Side-chain replacements in a minibinder against an SCP2 domain

A phenylalanine on one of the target's helices, with a methionine beside it, is the landmark of a largely hydrophobic site built from helices, strands and loops. The target is an SCP2 domain-containing protein from Chloroflexota, and the binder is a helical design of 67 residues. All structures and binding effects here are computed predictions, with no experimental measurements behind them.

Target sequence: MAVTTVQEVFARMPDLDPSKVQGLDAVIVFELSGEGGGEWTLTVEDSKIKVEEGTADSPSMTLSMDGQDFVAMSNGELNATSAFMQGKIKISGDMSLAMRLQSILT

Starting binder: DEEEVEEEFEEFAEEVMGPRAPEFIREMREIVRFFREQGGDDEEELAEYLFRFFIVWFISLFIRLLA

Here is the predicted structure of the unmutated complex.
Amino acid sequence: MAVTTVQEVFARMPDLDPSKVQGLDAVIVFELSGEGGGEWTLTVEDSKIKVEEGTADSPSMTLSMDGQDFVAMSNGELNATSAFMQGKIKISGDMSLAMRLQSILT
Amino acid sequence: DEEEVEEEFEEFAEEVMGPRAPEFIREMREIVRFFREQGGDDEEELAEYLFRFFIVWFISLFIRLLA
Repeated sequence: MAVTTVQEVFARMPDLDPSKVQGLDAVIVFELSGEGGGEWTLTVEDSKIKVEEGTADSPSMTLSMDGQDFVAMSNGELNATSAFMQGKIKISGDMSLAMRLQSILT
Repeated sequence: DEEEVEEEFEEFAEEVMGPRAPEFIREMREIVRFFREQGGDDEEELAEYLFRFFIVWFISLFIRLLA
């Protein structure tokens, strides 16, 4: 079923199949603007997903975008790759992750 | 050089993403092509751009599973 609000998307995240997040450990803050927006913190650890409203002190990543675009992406109505290329998604990341990518270049 | 960064990132993706690496690499090549079409040729900028795309791609997998 299609979701219609940002809150519905986050309410469904803990129900994801644990195998889809196996091996991932991250704290991701979502800053969603516009109508229905807000701030959510997604914590992925030990193949479990936890969602809390608000931000975190030391997130692995912060994702910023329009809340309606986020819902559209969840429904497959907005292609994530296209949205990224259009500049609709802003990512700010942990400097340690950026340093790992730097070492790949060298 | 841009080709060296792309190859290094493809190898990184294969190591990290396992069976999903070919799928990601296909999309990544579109991202690199787009970056170059906008006049991008800075190796560090490309690496940062690809890192951000990697995160977007990974998050999009979560979101798509909700549908």

At the start, the binder's third helix supplies most of the interface, running from target F84 and I91 past M61 and F30 to L16. Its second helix lies against target T81, F84 and M85. Each mutant is made from, and compared with, the best binder so far, called the baseline.

The first mutant, I31V with F54Y and I55M, is predicted to strengthen binding and becomes the baseline. On the third helix, Y54 hydrogen-bonds to the backbone of target A98, where phenylalanine had no lasting contact. The longer M55 keeps target M61 and reaches I91, S92 and G93, while V31 on the second helix retains only target M85. The added contacts plausibly help, but the whole binder shifts too, so no single replacement can be credited.

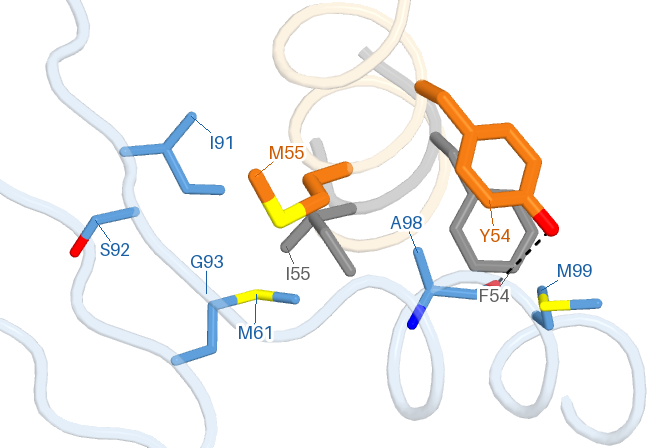
I55M and F54Y near target M61, I91 and A98, with old side chains gray, new ones orange and target residues blue. Each close-up shows one of several predicted models, with close polar atoms joined by dashes; the text follows the consensus of the predictions, so the two can differ.

F51E, R52Q and F58I, all on the third helix, give a predicted gain and are carried forward. E51 keeps target M95 but leaves D94 and A98, and Q52 stays against target F84 and I91. I58 trades target L105 for A98, while binder Y54 gains target M95 and M99. Removing the bulky rings may let this stretch settle more closely against the target helix.

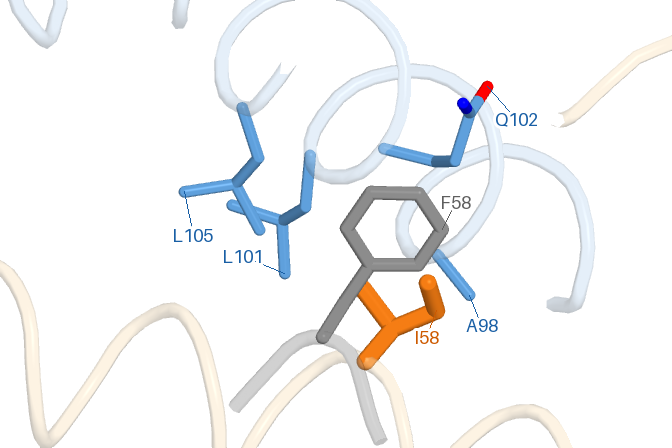
F58I beside target A98, L101, Q102 and L105.

Combining F53Y, V56L and F62S is computed to be unfavorable, so the baseline stands. Y53 adds a hydrogen bond to target T81, and L56 exchanges target I91 for A80. Binder F62 had nestled among target V21, L24, L42 and L101, whereas serine only grazes L105. Vacating that hydrophobic patch is a likely cost, though not an isolated one.

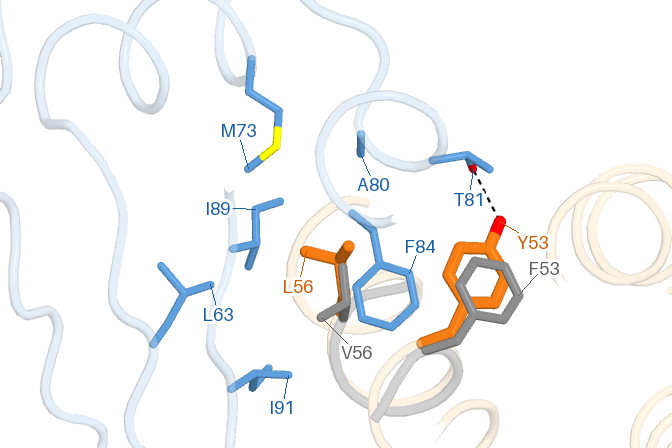
V56L and F53Y with target A80, T81, F84 and I91.

V16D with I59L leaves predicted binding about the same and is not kept. Position 16, on the first helix, hydrogen-bonds to target Q102 through its backbone, which aspartate can do equally well. L59 preserves isoleucine's hydrophobic contact with target M61 and L63.

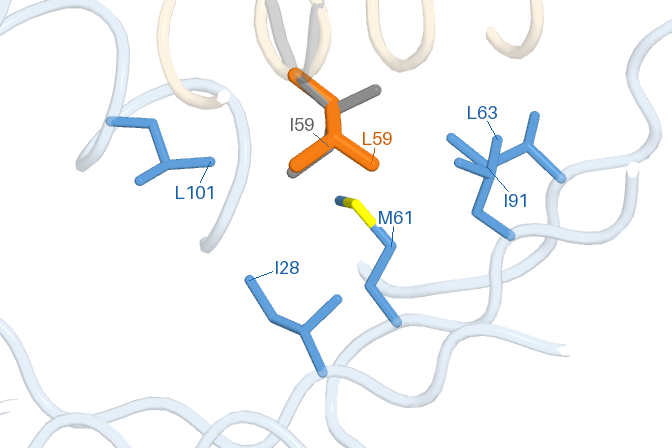
I59L among target I28, M61 and L63.

Pairing F53Y with L61H is computed to be neutral, and the baseline stays. Y53 again hydrogen-bonds to target T81, and H61 meets target L105 more fully than leucine did, with no net benefit. This suggests that the earlier loss involving F53Y came from V56L, F62S or both.

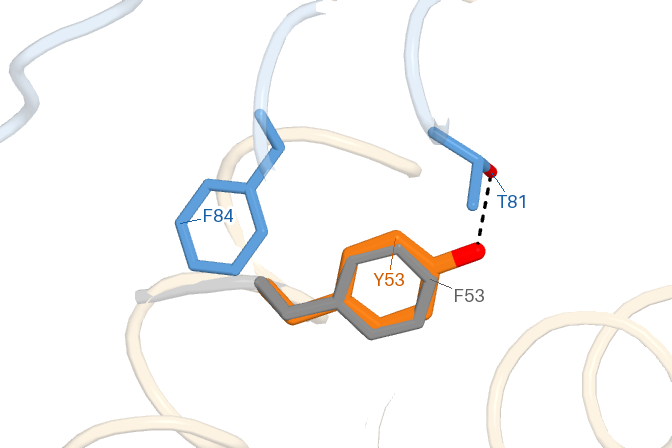
F53Y next to target T81 and F84.

R20F, Q52W and I63D together are predicted to weaken binding and are dropped. On the second helix, F20 touches target T106 but forfeits arginine's hydrogen bond to the L105 backbone. W52 keeps glutamine's partners. D63 hydrogen-bonds to target S74 but leaves F30 and F70, and a carboxylate is probably a poor substitute for a hydrocarbon beside those rings.

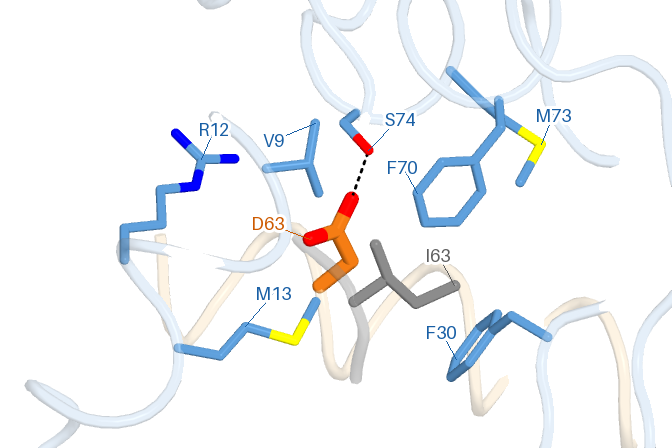
I63D near target F30, F70 and S74.

The mutant carrying S60A and L66N shows essentially no predicted change and is set aside. Alanine contacts target M73 as serine did. N66, near the binder's end, keeps target L16 but loses M13 and I49, so full hydrophobic coverage there appears dispensable.

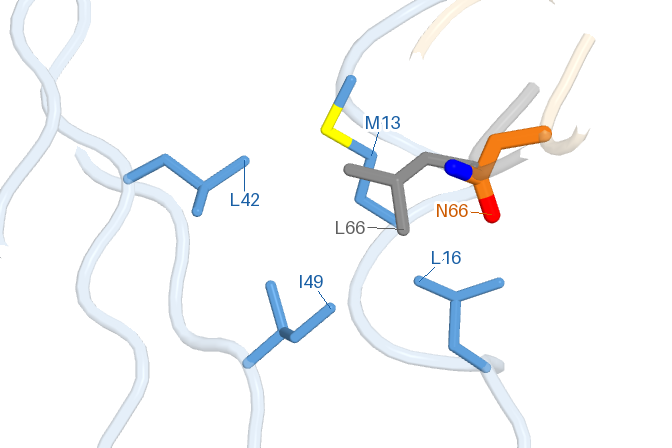
L66N with target M13, L16 and I49.

E27H, V31W and V56W produce a large predicted loss and are discarded. H27 maintains the hydrogen bond to target T81, and W31 adds target F84. Where V56 sat against target F84, I89 and I91, tryptophan leaves I91 and extends to L63, M65, M73, L78 and A80. Binder Y49, I59 and F62 all lose contacts, suggesting that the added bulk disturbs the third helix's fit despite touching more of the target.

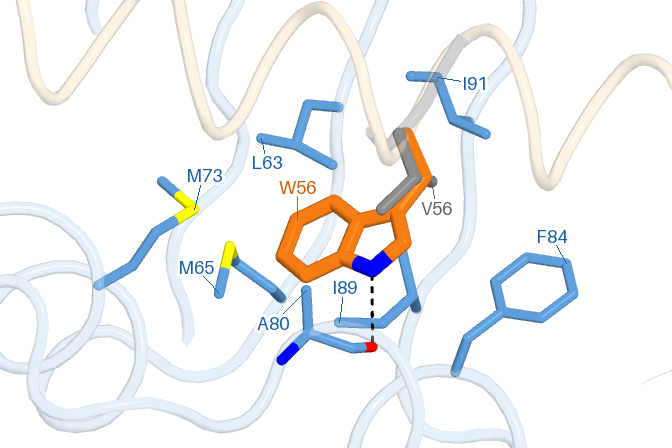
V56W among target L63, M73, A80, F84 and I89.

Q52F plus Y54L is computed to be unfavorable and is not adopted. F52 lies against target F84 and I91, just as glutamine does. L54 holds target M95 but lacks tyrosine's contacts with A98 and M99, making its shorter reach the more visible explanation.

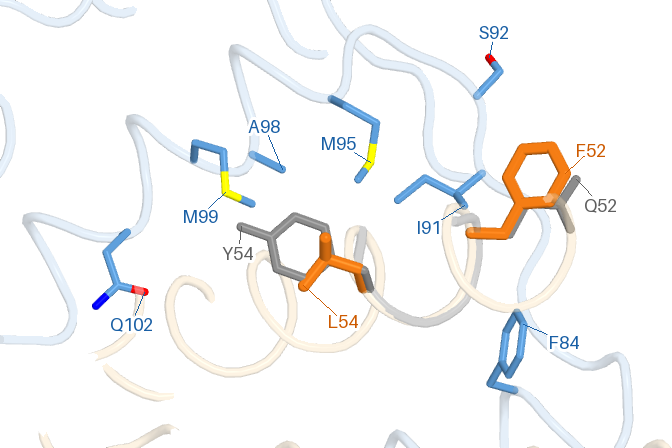
Y54L and Q52F beside target F84, I91, M95, A98 and M99.

With V16E, E30A and L61Q, predicted binding is about level, and the baseline is retained. The backbone hydrogen bond from position 16 to target Q102 survives, position 30 still only brushes target M85, and Q61 rests on target L105. These side chains seem to have considerable freedom.

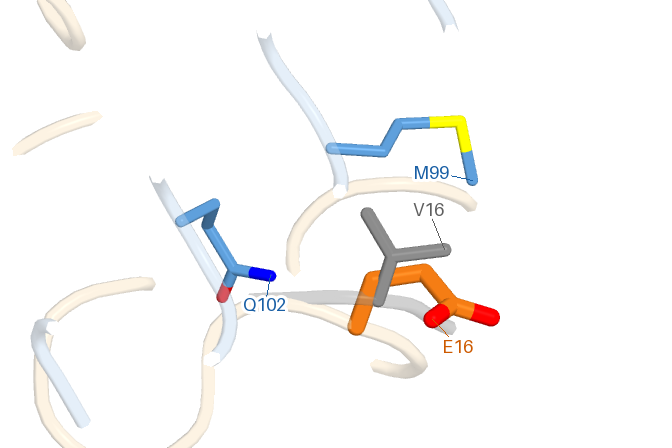
V16E near target M99 and Q102.

The replacements E27N, F53L and L66F are computed to make little difference and are left behind. N27 still hydrogen-bonds to target T81, and L53 still covers target T81 and F84, so neither the charge at 27 nor the ring at 53 looks essential. F66 swaps target I49 for R12 without evident advantage.

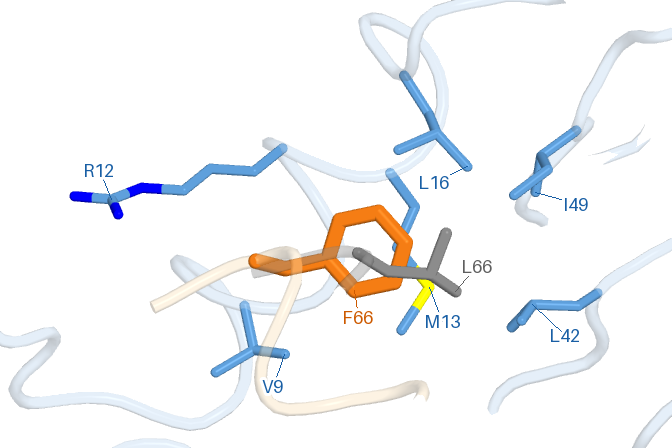
L66F with target R12, M13, L16 and I49.

F34I, M55I and I58L are predicted to weaken binding, leaving the baseline in place. I34 and L58 keep their predecessors' partners, while I55 exchanges target G93 for D94. Elsewhere, binder Y54, F62 and L65 lose target M99, L42 and L105, respectively. Altered branching may unsettle the helix, but the local contacts explain little.

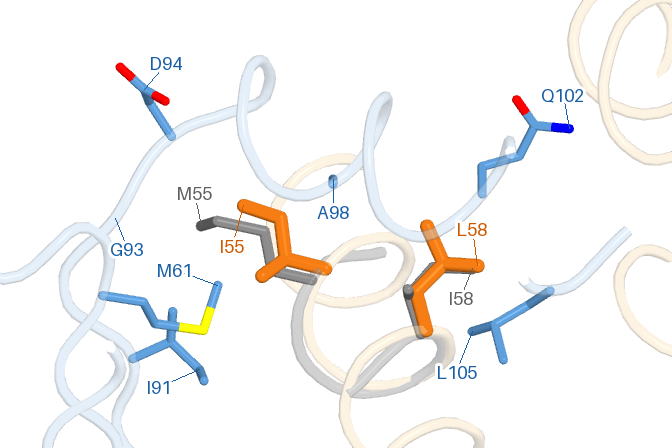
M55I and I58L near target M61, I91, A98 and Q102.

A mutant with F12I, Y49L and I63V gives a predicted loss and is not kept. Binder F12, on the first helix, lay against target M95 and M99, whereas isoleucine scarcely reaches M99. Binder L49 retains target F84, and V63 retains target F30, F70 and S74. All the new side chains are smaller, so looser packing is plausible, most visibly at position 12.

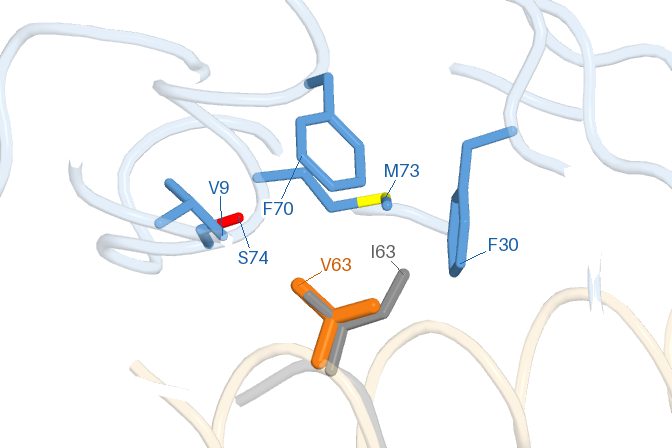
I63V beside target F30, F70 and S74.

E27D with A67Q is computed to be favorable and becomes the baseline. The shorter D27 preserves the hydrogen bond to target T81. At the binder's C-terminus, alanine's backbone hydrogen bond to target R12 gives way to a glutamine that touches target V9 and hydrogen-bonds to its backbone. Better anchoring of this end may explain the gain, although neither replacement is tested alone.

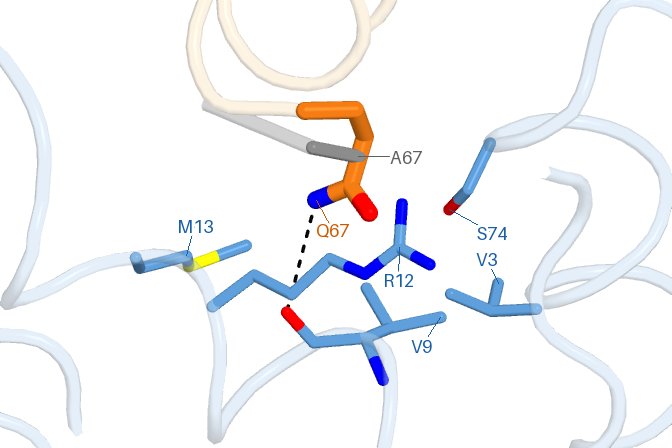
A67Q near target V9, R12 and M13.

E30R, E51D and L66M leave computed binding roughly unchanged and are not carried forward. R30 trades contact with target M85 for a hydrogen bond to S82, perhaps an even exchange. D51 stays on target M95, and M66 matches leucine's contacts with target M13, L16 and I49.

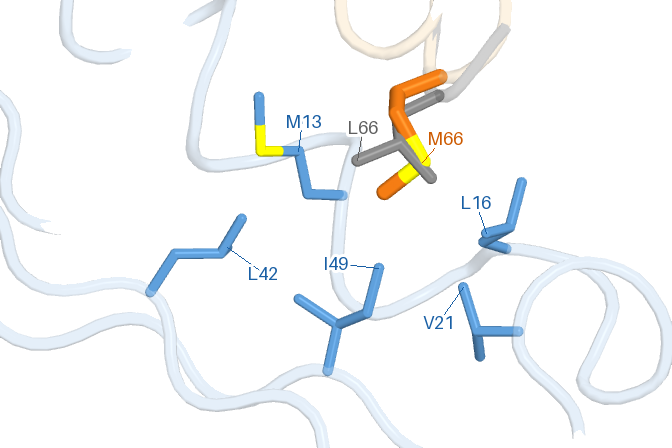
L66M among target M13, L16 and I49.

Together, M17N, R20N and L61H are predicted to weaken binding greatly and are rejected. N17 gives up methionine's contact with target Q102, and N20 loses the hydrogen bond to the backbone of target L105. H61 still touches L105 and was tolerated earlier, which points to the shortened side chains at 17 and 20.

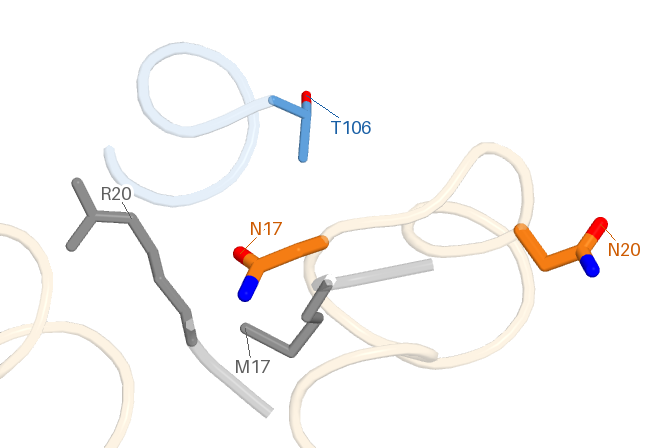
M17N and R20N near target T106, with the old binder laid onto the new pose.

I58M, F62D and I63L bring a predicted loss, and the baseline holds. M58 comes away from target A98, L101 and Q102, D62 leaves target V21 and L101, and binder L63 loses target F30. The hydrogen bonds from binder V16 and R20 also vanish. Reduced hydrophobic packing along the third helix is the likely cause.

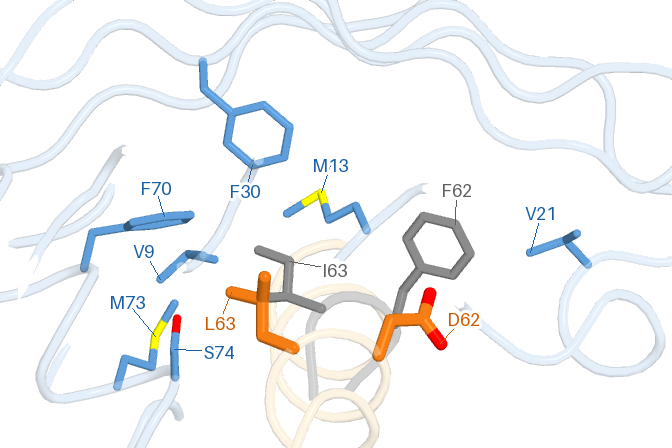
I63L and F62D with target V21, F30, F70 and S74.

The combination of E51W, V56I and F62V is computed to be unfavorable and is dropped. W51 spreads over target M95, A98 and M99 while binder Y54 loses M95 and M99, as though the rings compete for one surface. I56 keeps valine's partners. V62 exchanges target V21 and L101 for I104, so hydrophobicity without the ring's reach may be insufficient.

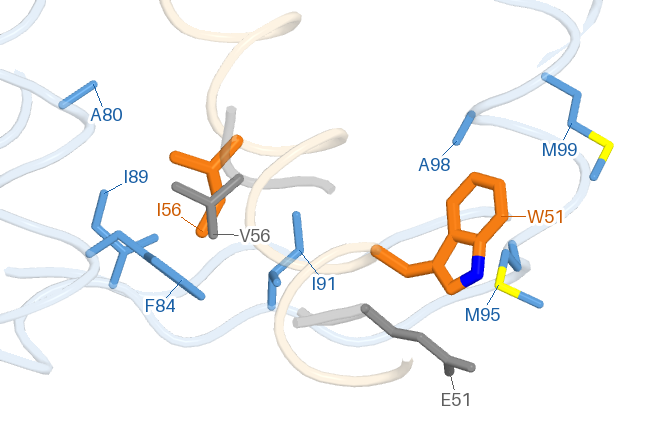
V56I and E51W near target F84, I91, M95 and M99.

The best design overall carries E27D, I31V, F51E, R52Q, F54Y, I55M, F58I and A67Q. It is predicted to bind far better than the starting binder, and its interface is modelled with confidence.

Final binder: DEEEVEEEFEEFAEEVMGPRAPEFIRDMREVVRFFREQGGDDEEELAEYLEQFYMVWIISLFIRLLQ

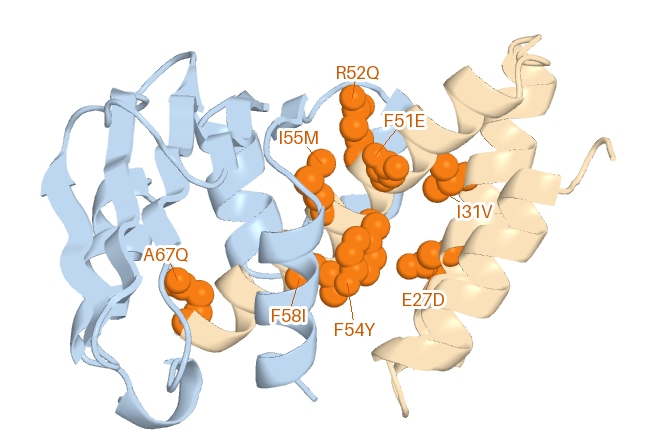
The final complex, with the target pale blue, the binder pale orange and side chains that differ from the start as orange spheres.

The predictions favor a closely fitted hydrophobic third helix. That means M55 along target M61 and I91, a compact V56 against target F84 and I89, I58 at target A98 and L101, and isoleucine or leucine at 59. Farther along, they favor F62 between target V21 and L101, and I63 against target F30 and F70. Around this core, the preferred design has aromatic F12 and Y54 on target M95 and M99, long M17 and R20 reaching target Q102 and L105, a hydrogen-bonding residue at 27 for target T81, and Q67 at target V9. Because replacements came in groups, these preferences are inferences.

Binder positions 16, 30, 53, 61 and 66 appear the most forgiving. The predictions argue against small or charged residues at 62, aspartate at 63, and shortening 12, 17, 20 or 54. They also discourage large rings at 51, 52 and 56, where added bulk goes with lost contacts elsewhere on the helix.